User: The target is a DUF371 domain-containing protein with this sequence: MEITIVGTGHKNINATHKTTLEITKEPYLTPTGDCIVGINIDKSMVDFSEEIREKIRSSDKIIVEIIVGDLKETIVGKGHKDLILNHPTDIVIRKSNFICPRTLIINADKSANDLNREIVERLKKGENLIFKIIIL

The starting design is a 63-residue minibinder: FLDQLTEQELQQLFVDLAQELRGYHDRREGGRATPASFRAYFRRFAAENGFPERLFDLVNFEQ

The two are predicted to dock like this:
């Protein structure tokens, strides 16, 4: 099962947060938003079906692919039974296992700081990103 | 959940959340957050999520 989300980069993307990575529907970003790697996303977790939410909650392995042009970053984490998965604007990947309404997956192997810096440079120039969620 | 973490894990989680939520709070304030406004926001967040008061010494609200 696969979900594809499309967003845009922004000049203020730094992608330096050590334990999270975030994308958002919101159209703006300040430099302090150091976990954000994409804005203006076309859908958020509020748009998920309940079937998709249950598959995420029950999965021990979820793959997130971040694609910018011909470059790809792969992130692996897992769901949890307590994930809420209905936030209207924000989607957060966490290396920790902290769950809040913004959390998509936990125990991820990469955060914003781990992204290939070439991907980050292209996002800073405003290139589009594709954020794929692959539920195994 | 928090009570299953070692002290070191709890402290690291708290510091990382403070950094994440500083950016989140600033964005919701239109880029006009102050040290005082973030301190108030983050103290409320921490209370709502059961973080003990002893952790606040780890966060520099005046940066």
């Amino acid at each position: 099962m696969e979900i594809t989300i499309v967003g845009t980069g922004h000049k203020n993307i730094n992608a330096t947060h050590k334990t999270t990575l975030e994308i958002t529907k919101e159209p703006y970003l300040t430099p302090t938003g150091d976990c954000i790697v994409g804005i203006n996303i076309d859908k958020s977790m509020v748009d998920f079906s309940e079937e998709i939410r249950e598959k995420i909650r029950s999965s021990d392995k979820i793959i997130v692919e971040i694609i910018v042009g011909d470059l790809k970053e792969t992130i692996v984490g897992k769901g949890h039974k307590d994930l809420i998965l209905n936030h209207p604007t924000d989607i957060v990947i966490r290396k920790s296992n902290f769950i809040c309404p913004r959390t998509l997956i936990i125990n991820a192997d990469k955060s914003a700081n781990d992204l290939n810096r070439e991907i980050v440079e292209r996002l800073k120039k405003g290139e589009n990103l594709i954020f794929k969620i692959i539920i195994l | 959940f928090l009570d299953q973490l070692t002290e070191q894990e709890l402290q690291q989680l708290f510091v990382d959340l403070a950094q994440e939520l500083r950016g989140y709070h600033d964005r919701r304030e239109g880029g006009r957050a102050t040290p005082a406004s973030f301190r108030a926001y983050f103290r409320r967040f921490a209370a709502e999520n059961g973080f003990p008061e002893r952790l606040f010494d780890l966060v520099n609200f005046e940066q």

How does it sit on the target?

Expert: Mostly along its first helix. Binder Glu20 forms salt bridges with target Arg94 and Arg102, while binder Arg27 pairs with target Glu22, Glu26 and Asp90. Nearby, binder Asp16, Gln19 and Asp26 hydrogen-bond to target loops. Target Phe98 is surrounded by binder Phe1, Leu13, Leu17, Phe45, Asn49 and Phe51. Every structure and binding outcome discussed here is computed, not measured.

User: Is predicted binding to the target lower or higher after Gln19Asp?

Expert: Lower. Binder Gln19, in the first helix, rests against target His17 and hydrogen-bonds to target Asp34. The shorter aspartate loses that bond and only grazes His17. It also brings a negative charge toward an acidic partner, which probably adds to the cost. The starting sequence remains the working design.

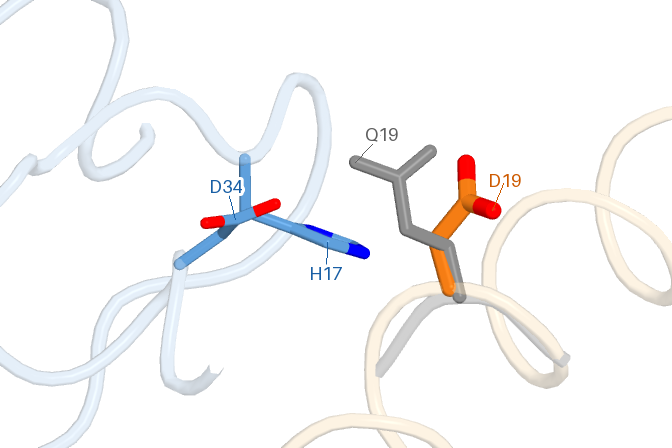
Gln19Asp, with the old side chain in gray, the new one in orange, and target His17 and Asp34 in blue. Here and below, any dashes link polar atoms that lie close in one sampled model; the text goes by what most predictions agree on, which may be fewer bonds.

User: Assess whether Glu20Asp/Tyr24Leu damages binding.

Expert: It does; predicted binding suffers badly. In the working design, Glu20 contacts target His17 and bridges to target Arg94 and Arg102, while binder Tyr24, a turn along the helix, lies against that same Arg102. The mutant cannot be placed reliably on the target, so its contacts are unknown. Aspartate may be too short for the salt bridges, and leucine lacks a flat ring to lay against arginine, but their effects cannot be separated. Neither swap is kept.

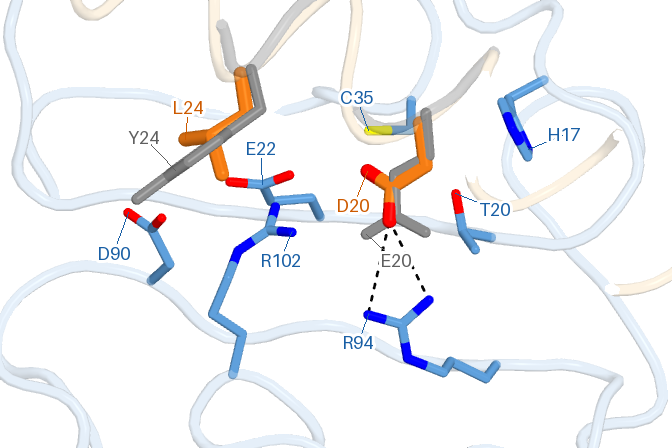
Glu20Asp/Tyr24Leu, with target residues including His17, Arg94 and Arg102.

User: Relative to the working design, is Glu20Arg/Arg27Lys expected to bind more tightly or more loosely?

Expert: Far more loosely, so it is dropped. The binder shifts to a different placement, where neither new residue holds a lasting contact and the salt bridges from both positions are gone. Arginine at binder position 20 would face the target's arginines, making repulsion a likely cause. Lysine at 27 keeps its charge but lacks arginine's broad, forked tip, which may also matter.

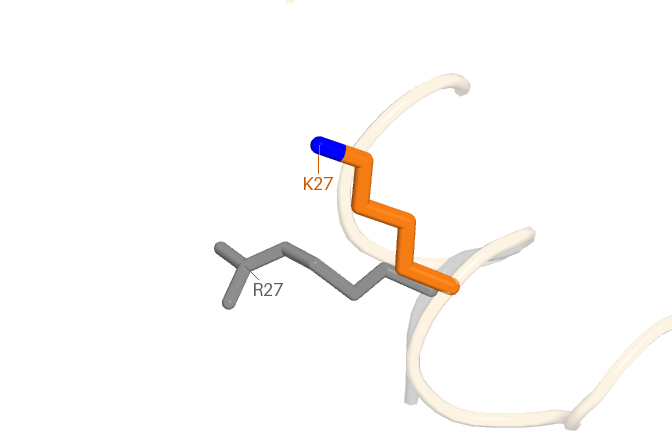
Arg27Lys, with the old binder overlaid on the new placement and no target residue near enough to draw.

User: Is binding lower or higher after Leu13Asn/Phe51Trp?

Expert: Much lower, by prediction. Binder Leu13 in the first helix and Phe51 in a loop both press against target Phe98. The mutant has no trustworthy bound arrangement to inspect. Plausibly, asparagine makes this greasy pocket too polar, tryptophan crowds it, or both. The working design stays as it is.

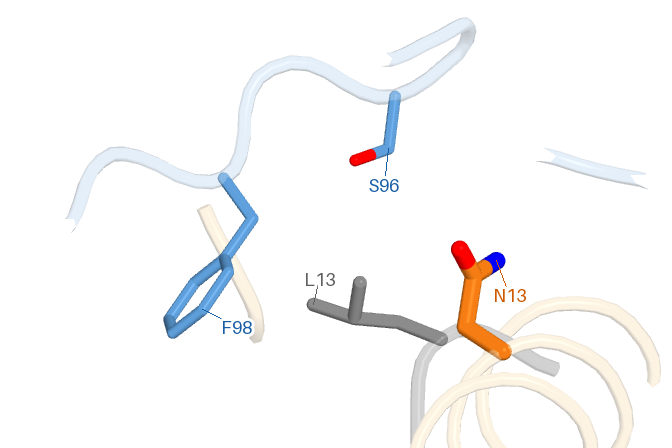
Leu13Asn, with target Ser96 and Phe98.

User: Does Gly23Gln damage binding?

Expert: It does; modelled binding suffers. Binder Gly23, in the first helix, only brushes target Thr32 and Gly33. Glutamine makes fuller contact with them, but binder Asp26 loses its hydrogen bonds to target Thr30 and Thr32, and binder Glu20 loses its backbone hydrogen bond to target His17. Having no side chain probably lets the helix sit close to this loop, and glycine stays.

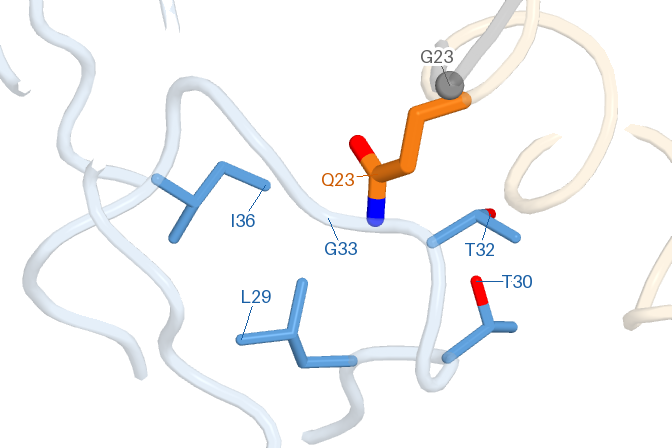
Gly23Gln, with target Leu29, Thr30, Thr32, Gly33 and Ile36.

User: Compared with the working design, is the Glu20Thr mutant a tighter or a looser binder?

Expert: Much looser in the prediction, so Glu20 is retained. The binder sits differently, and threonine finds no consistent partner in place of target Arg94 and Arg102. This swap isolates position 20: a short, neutral side chain is very costly even without a charge reversal. That suggests the site needs glutamate's charge, its reach, or both.

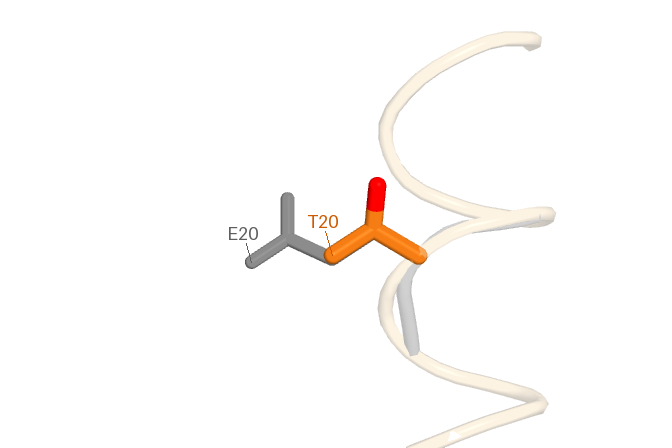
Glu20Thr, with the old binder superimposed on the new placement and no target residue within drawing range.

User: Does predicted binding go down or up with Asn49Tyr?

Expert: Up, and this mutant becomes the working design. Binder position 49, in the second helix, touches target Phe98 both before and after. An aromatic ring probably offers that phenylalanine a broader, less polar surface than a small amide does. Elsewhere, binder Gln19 now also nestles against target Asp34.

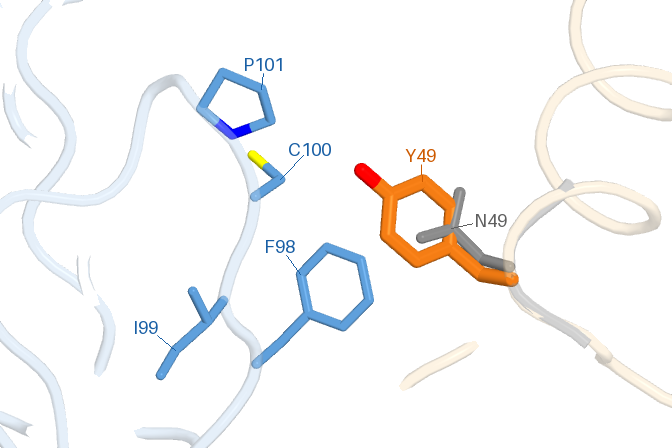
Asn49Tyr, with target Phe98, Ile99, Cys100 and Pro101.

User: Assess whether Gln19Arg/Arg28Lys harms binding.

Expert: It doesn't; predicted binding improves, and both swaps carry forward. Binder Arg19 still lies against target His17 and Asp34, but now forms a salt bridge with Asp34 and a hydrogen bond to target Thr16. Binder Lys28 keeps the salt bridge that arginine makes with target Glu26. Binder Asp26 trades its hydrogen bond to target Thr30 for packing, and binder Gly30 and Gly31 lose backbone hydrogen bonds to target Tyr28. The new charge pair is a plausible source of the gain, though neither swap is tested alone.

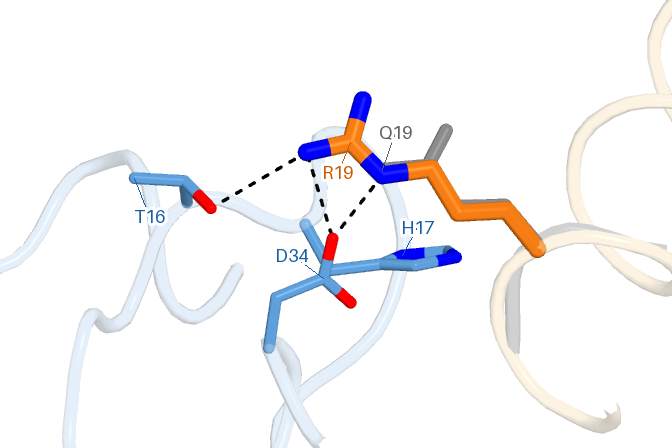
Gln19Arg, with target Thr16, His17 and Asp34.

User: Against this working design, is Arg27Gln/Phe51Tyr tighter or looser?

Expert: It is predicted to be far looser and is not kept. Binder Arg27 pairs with target Glu22, Glu26 and Asp90 and hydrogen-bonds to target Thr24. Glutamine instead makes hydrogen bonds to target Glu26, Tyr28 and Thr30, but neutral bonds may be poor replacements for a positive charge in so acidic a patch. Binder Tyr51 still meets target Phe98, although its added hydroxyl could share the blame.

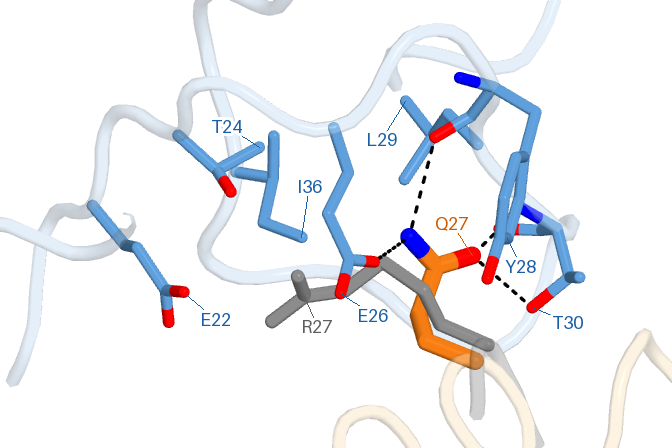
Arg27Gln, with target residues including Glu22, Thr24, Glu26, Tyr28 and Thr30.

User: Is binding lower or higher after Leu21Met?

Expert: Neither; it is computed to be essentially the same. At this first-helix position, leucine and methionine alike only skim target Arg102, so exchanging one hydrophobic side chain for another seems to change little. The working design keeps Leu21.

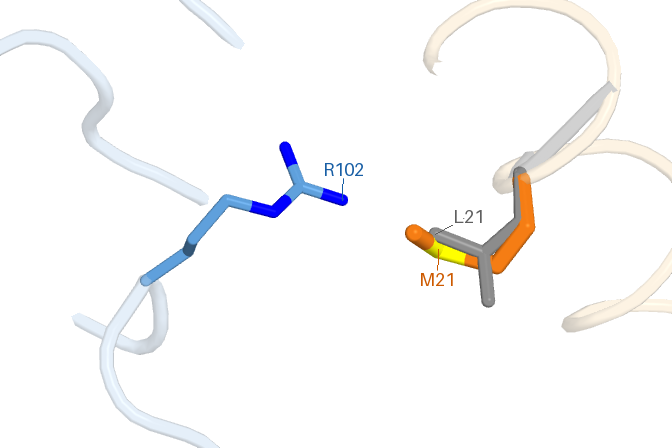
Leu21Met, with target Arg102.

User: Assess whether Arg22Tyr damages binding.

Expert: It does; predicted binding weakens, and Arg22 stays. Tyrosine leans on target Thr32, which the arginine hardly reaches. Along the same helix, however, binder Arg19 loses its packing against target Asp34, and binder Asp26 switches from packing against target Thr30 to hydrogen-bonding with it. The bulky ring may gain its own contact at the expense of its neighbours' fit.

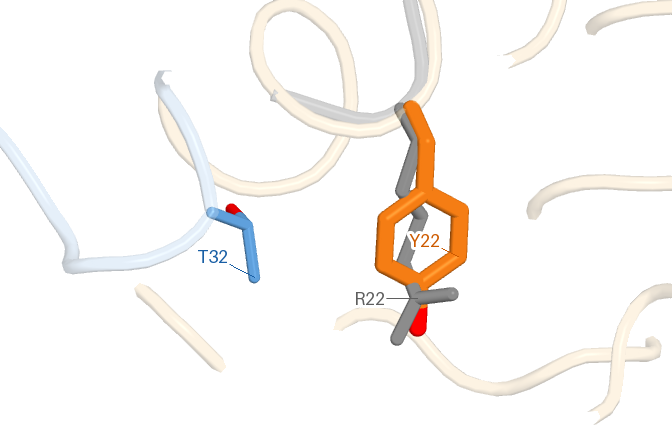
Arg22Tyr, with target Thr32.

User: Relative to the working design, is Glu62Ala a tighter or a looser binder?

Expert: Neither; predicted affinity about matches it. Position 62 lies in the binder's terminal loop, and neither side chain engages the target in any sustained way. The swap is not adopted.

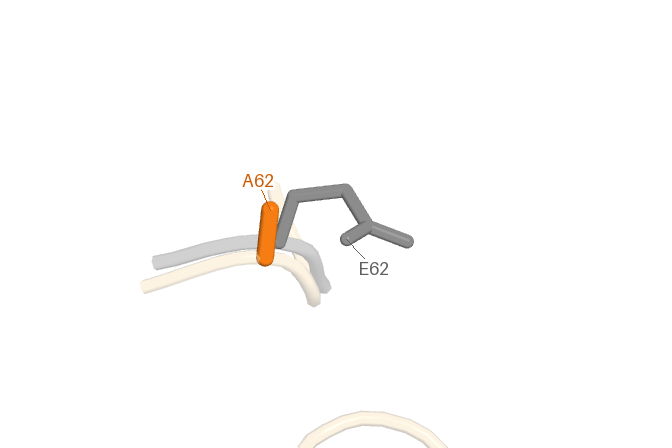
Glu62Ala, with no target residue close enough to show.

User: Does Gly30Lys/Phe38Arg lower or raise binding?

Expert: It raises predicted binding, and both swaps join the working design. Binder Gly30, in the loop after the first helix, has no stable contact at this stage. Lysine lies against target Tyr28 and makes a backbone hydrogen bond to it, its long hydrocarbon stem plausibly suiting the ring. In the second helix, binder Arg38 just reaches target Thr32, whereas Phe38 has no regular partner. Binder Arg22 also settles against that threonine, while binder Glu20 loses its backbone hydrogen bond to target His17. Either swap, or both, could be responsible for the gain.

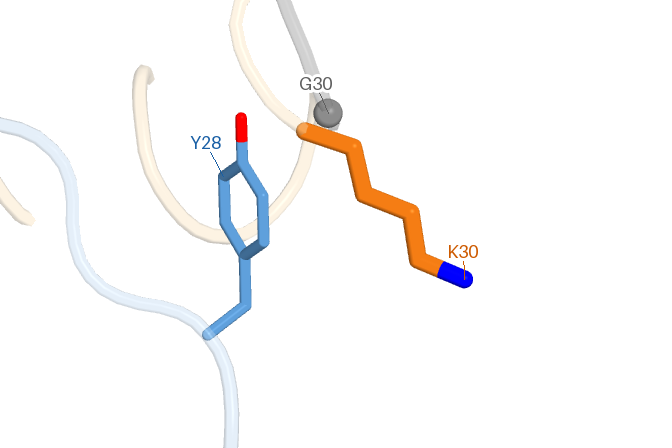
Gly30Lys, with target Tyr28.

User: Does Leu17Met/Leu21Glu hurt binding?

Expert: It does; computed binding suffers, so both leucines remain. Binder Met17 keeps leucine's contact with target Phe98 and adds target Arg94. Binder Glu21 turns a glancing contact with target Arg102 into a salt bridge. These apparent gains don't explain the result. Possibly the leucines support the binder's own fold, or flexible methionine makes a less firm pocket wall.

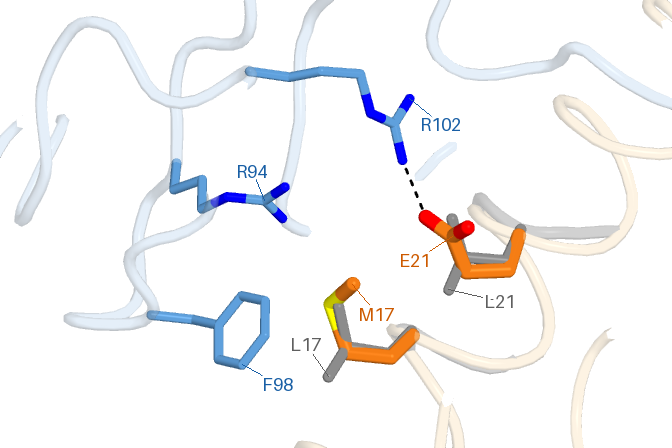
Leu17Met/Leu21Glu, with target Arg94, Phe98 and Arg102.

User: Is the Phe1Val mutant tighter or looser than the working design?

Expert: Neither; expected affinity is about equal. Phe1, at the binder's amino terminus, rests on target Asn97 and Phe98, whereas valine retains only a faint touch on Asn97. The ring appears dispensable, perhaps because other binder residues already surround Phe98. With nothing gained, Phe1 stays.

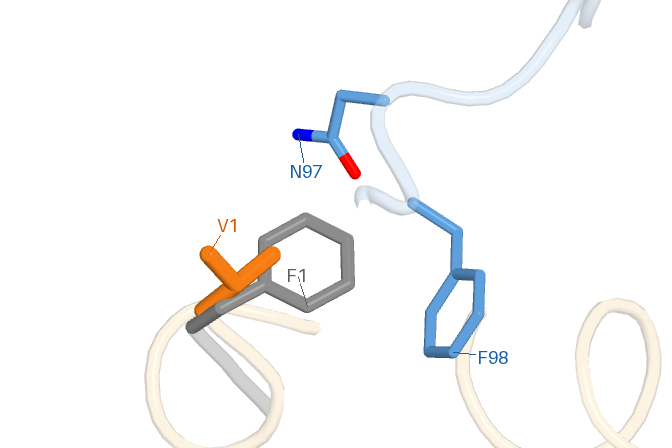
Phe1Val, with target Asn97 and Phe98.

User: On the current working design, is binding lower or higher after Arg27Gln/Phe51Tyr?

Expert: Again far lower in the prediction, and the pair is set aside. Binder Gln27 hydrogen-bonds to target Tyr28 and Thr30 but gives up arginine's salt bridges. This time binder Tyr51 scarcely meets target Phe98, binder Phe1 and Leu13 lose their packing against that ring, and binder Asp16 loses its hydrogen bond to target Thr19. Both the charged and the hydrophobic patches look disturbed, so the loss cannot be assigned to one swap.

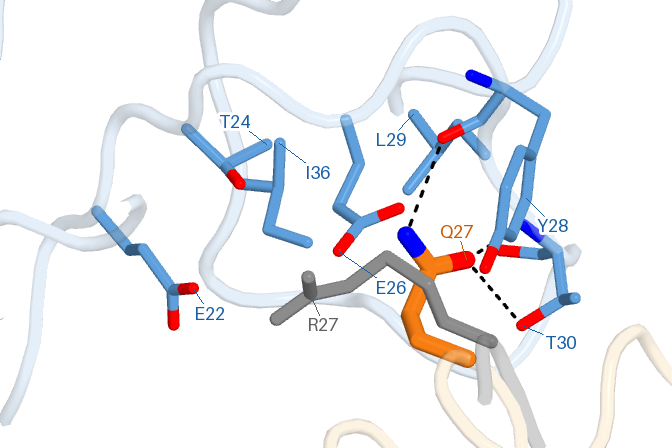
Arg27Gln, with target residues including Glu22, Glu26, Tyr28, Leu29, Thr30 and Ile36.

User: Which design comes out best overall?

Expert: The one carrying Gln19Arg/Arg28Lys/Gly30Lys/Phe38Arg/Asn49Tyr. It is predicted to bind far better than the start, with a confidently modelled interface. Its sequence is: FLDQLTEQELQQLFVDLARELRGYHDRKEKGRATPASRRAYFRRFAAEYGFPERLFDLVNFEQ

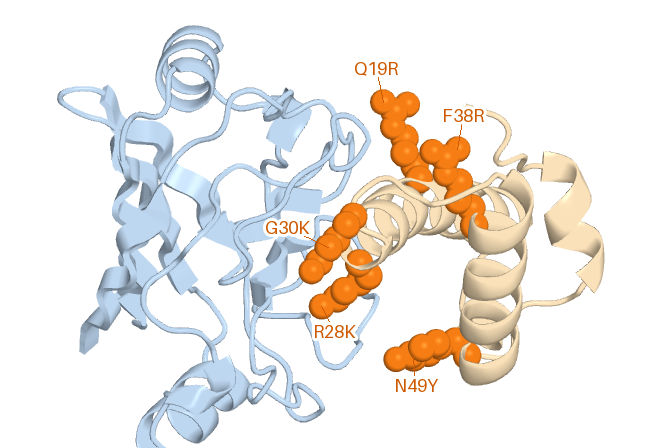
The final complex, with the target in pale blue, the binder in pale orange, and side chains that differ from the start as orange spheres.

User: What does this target want from a binder?

Expert: The predictions favor long, complementary charged side chains on the first helix. Binder Glu20, facing target Arg94 and Arg102, is the clearest case. Binder Arg27 suits target Glu22, Glu26 and Asp90, and binder Arg19 suits target Asp34, though the evidence for both arginines comes from paired swaps. Binder Lys28 beside target Glu26, and binder Lys30 against target Tyr28 together with binder Arg38, also belong to favored pairs.

Around target Phe98, the predictions favor a hydrophobic and aromatic pocket made of binder Leu13, Leu17, Phe45, Tyr49 and Phe51. Near target Thr32, they prefer glycine to glutamine at binder position 23 and arginine to tyrosine at 22. They argue against aspartate at binder position 19, against shortening Glu20 or changing its charge, and against the combinations that replace Arg27 or make the pocket more polar. An added contact, even a salt bridge, does not by itself mean better predicted binding.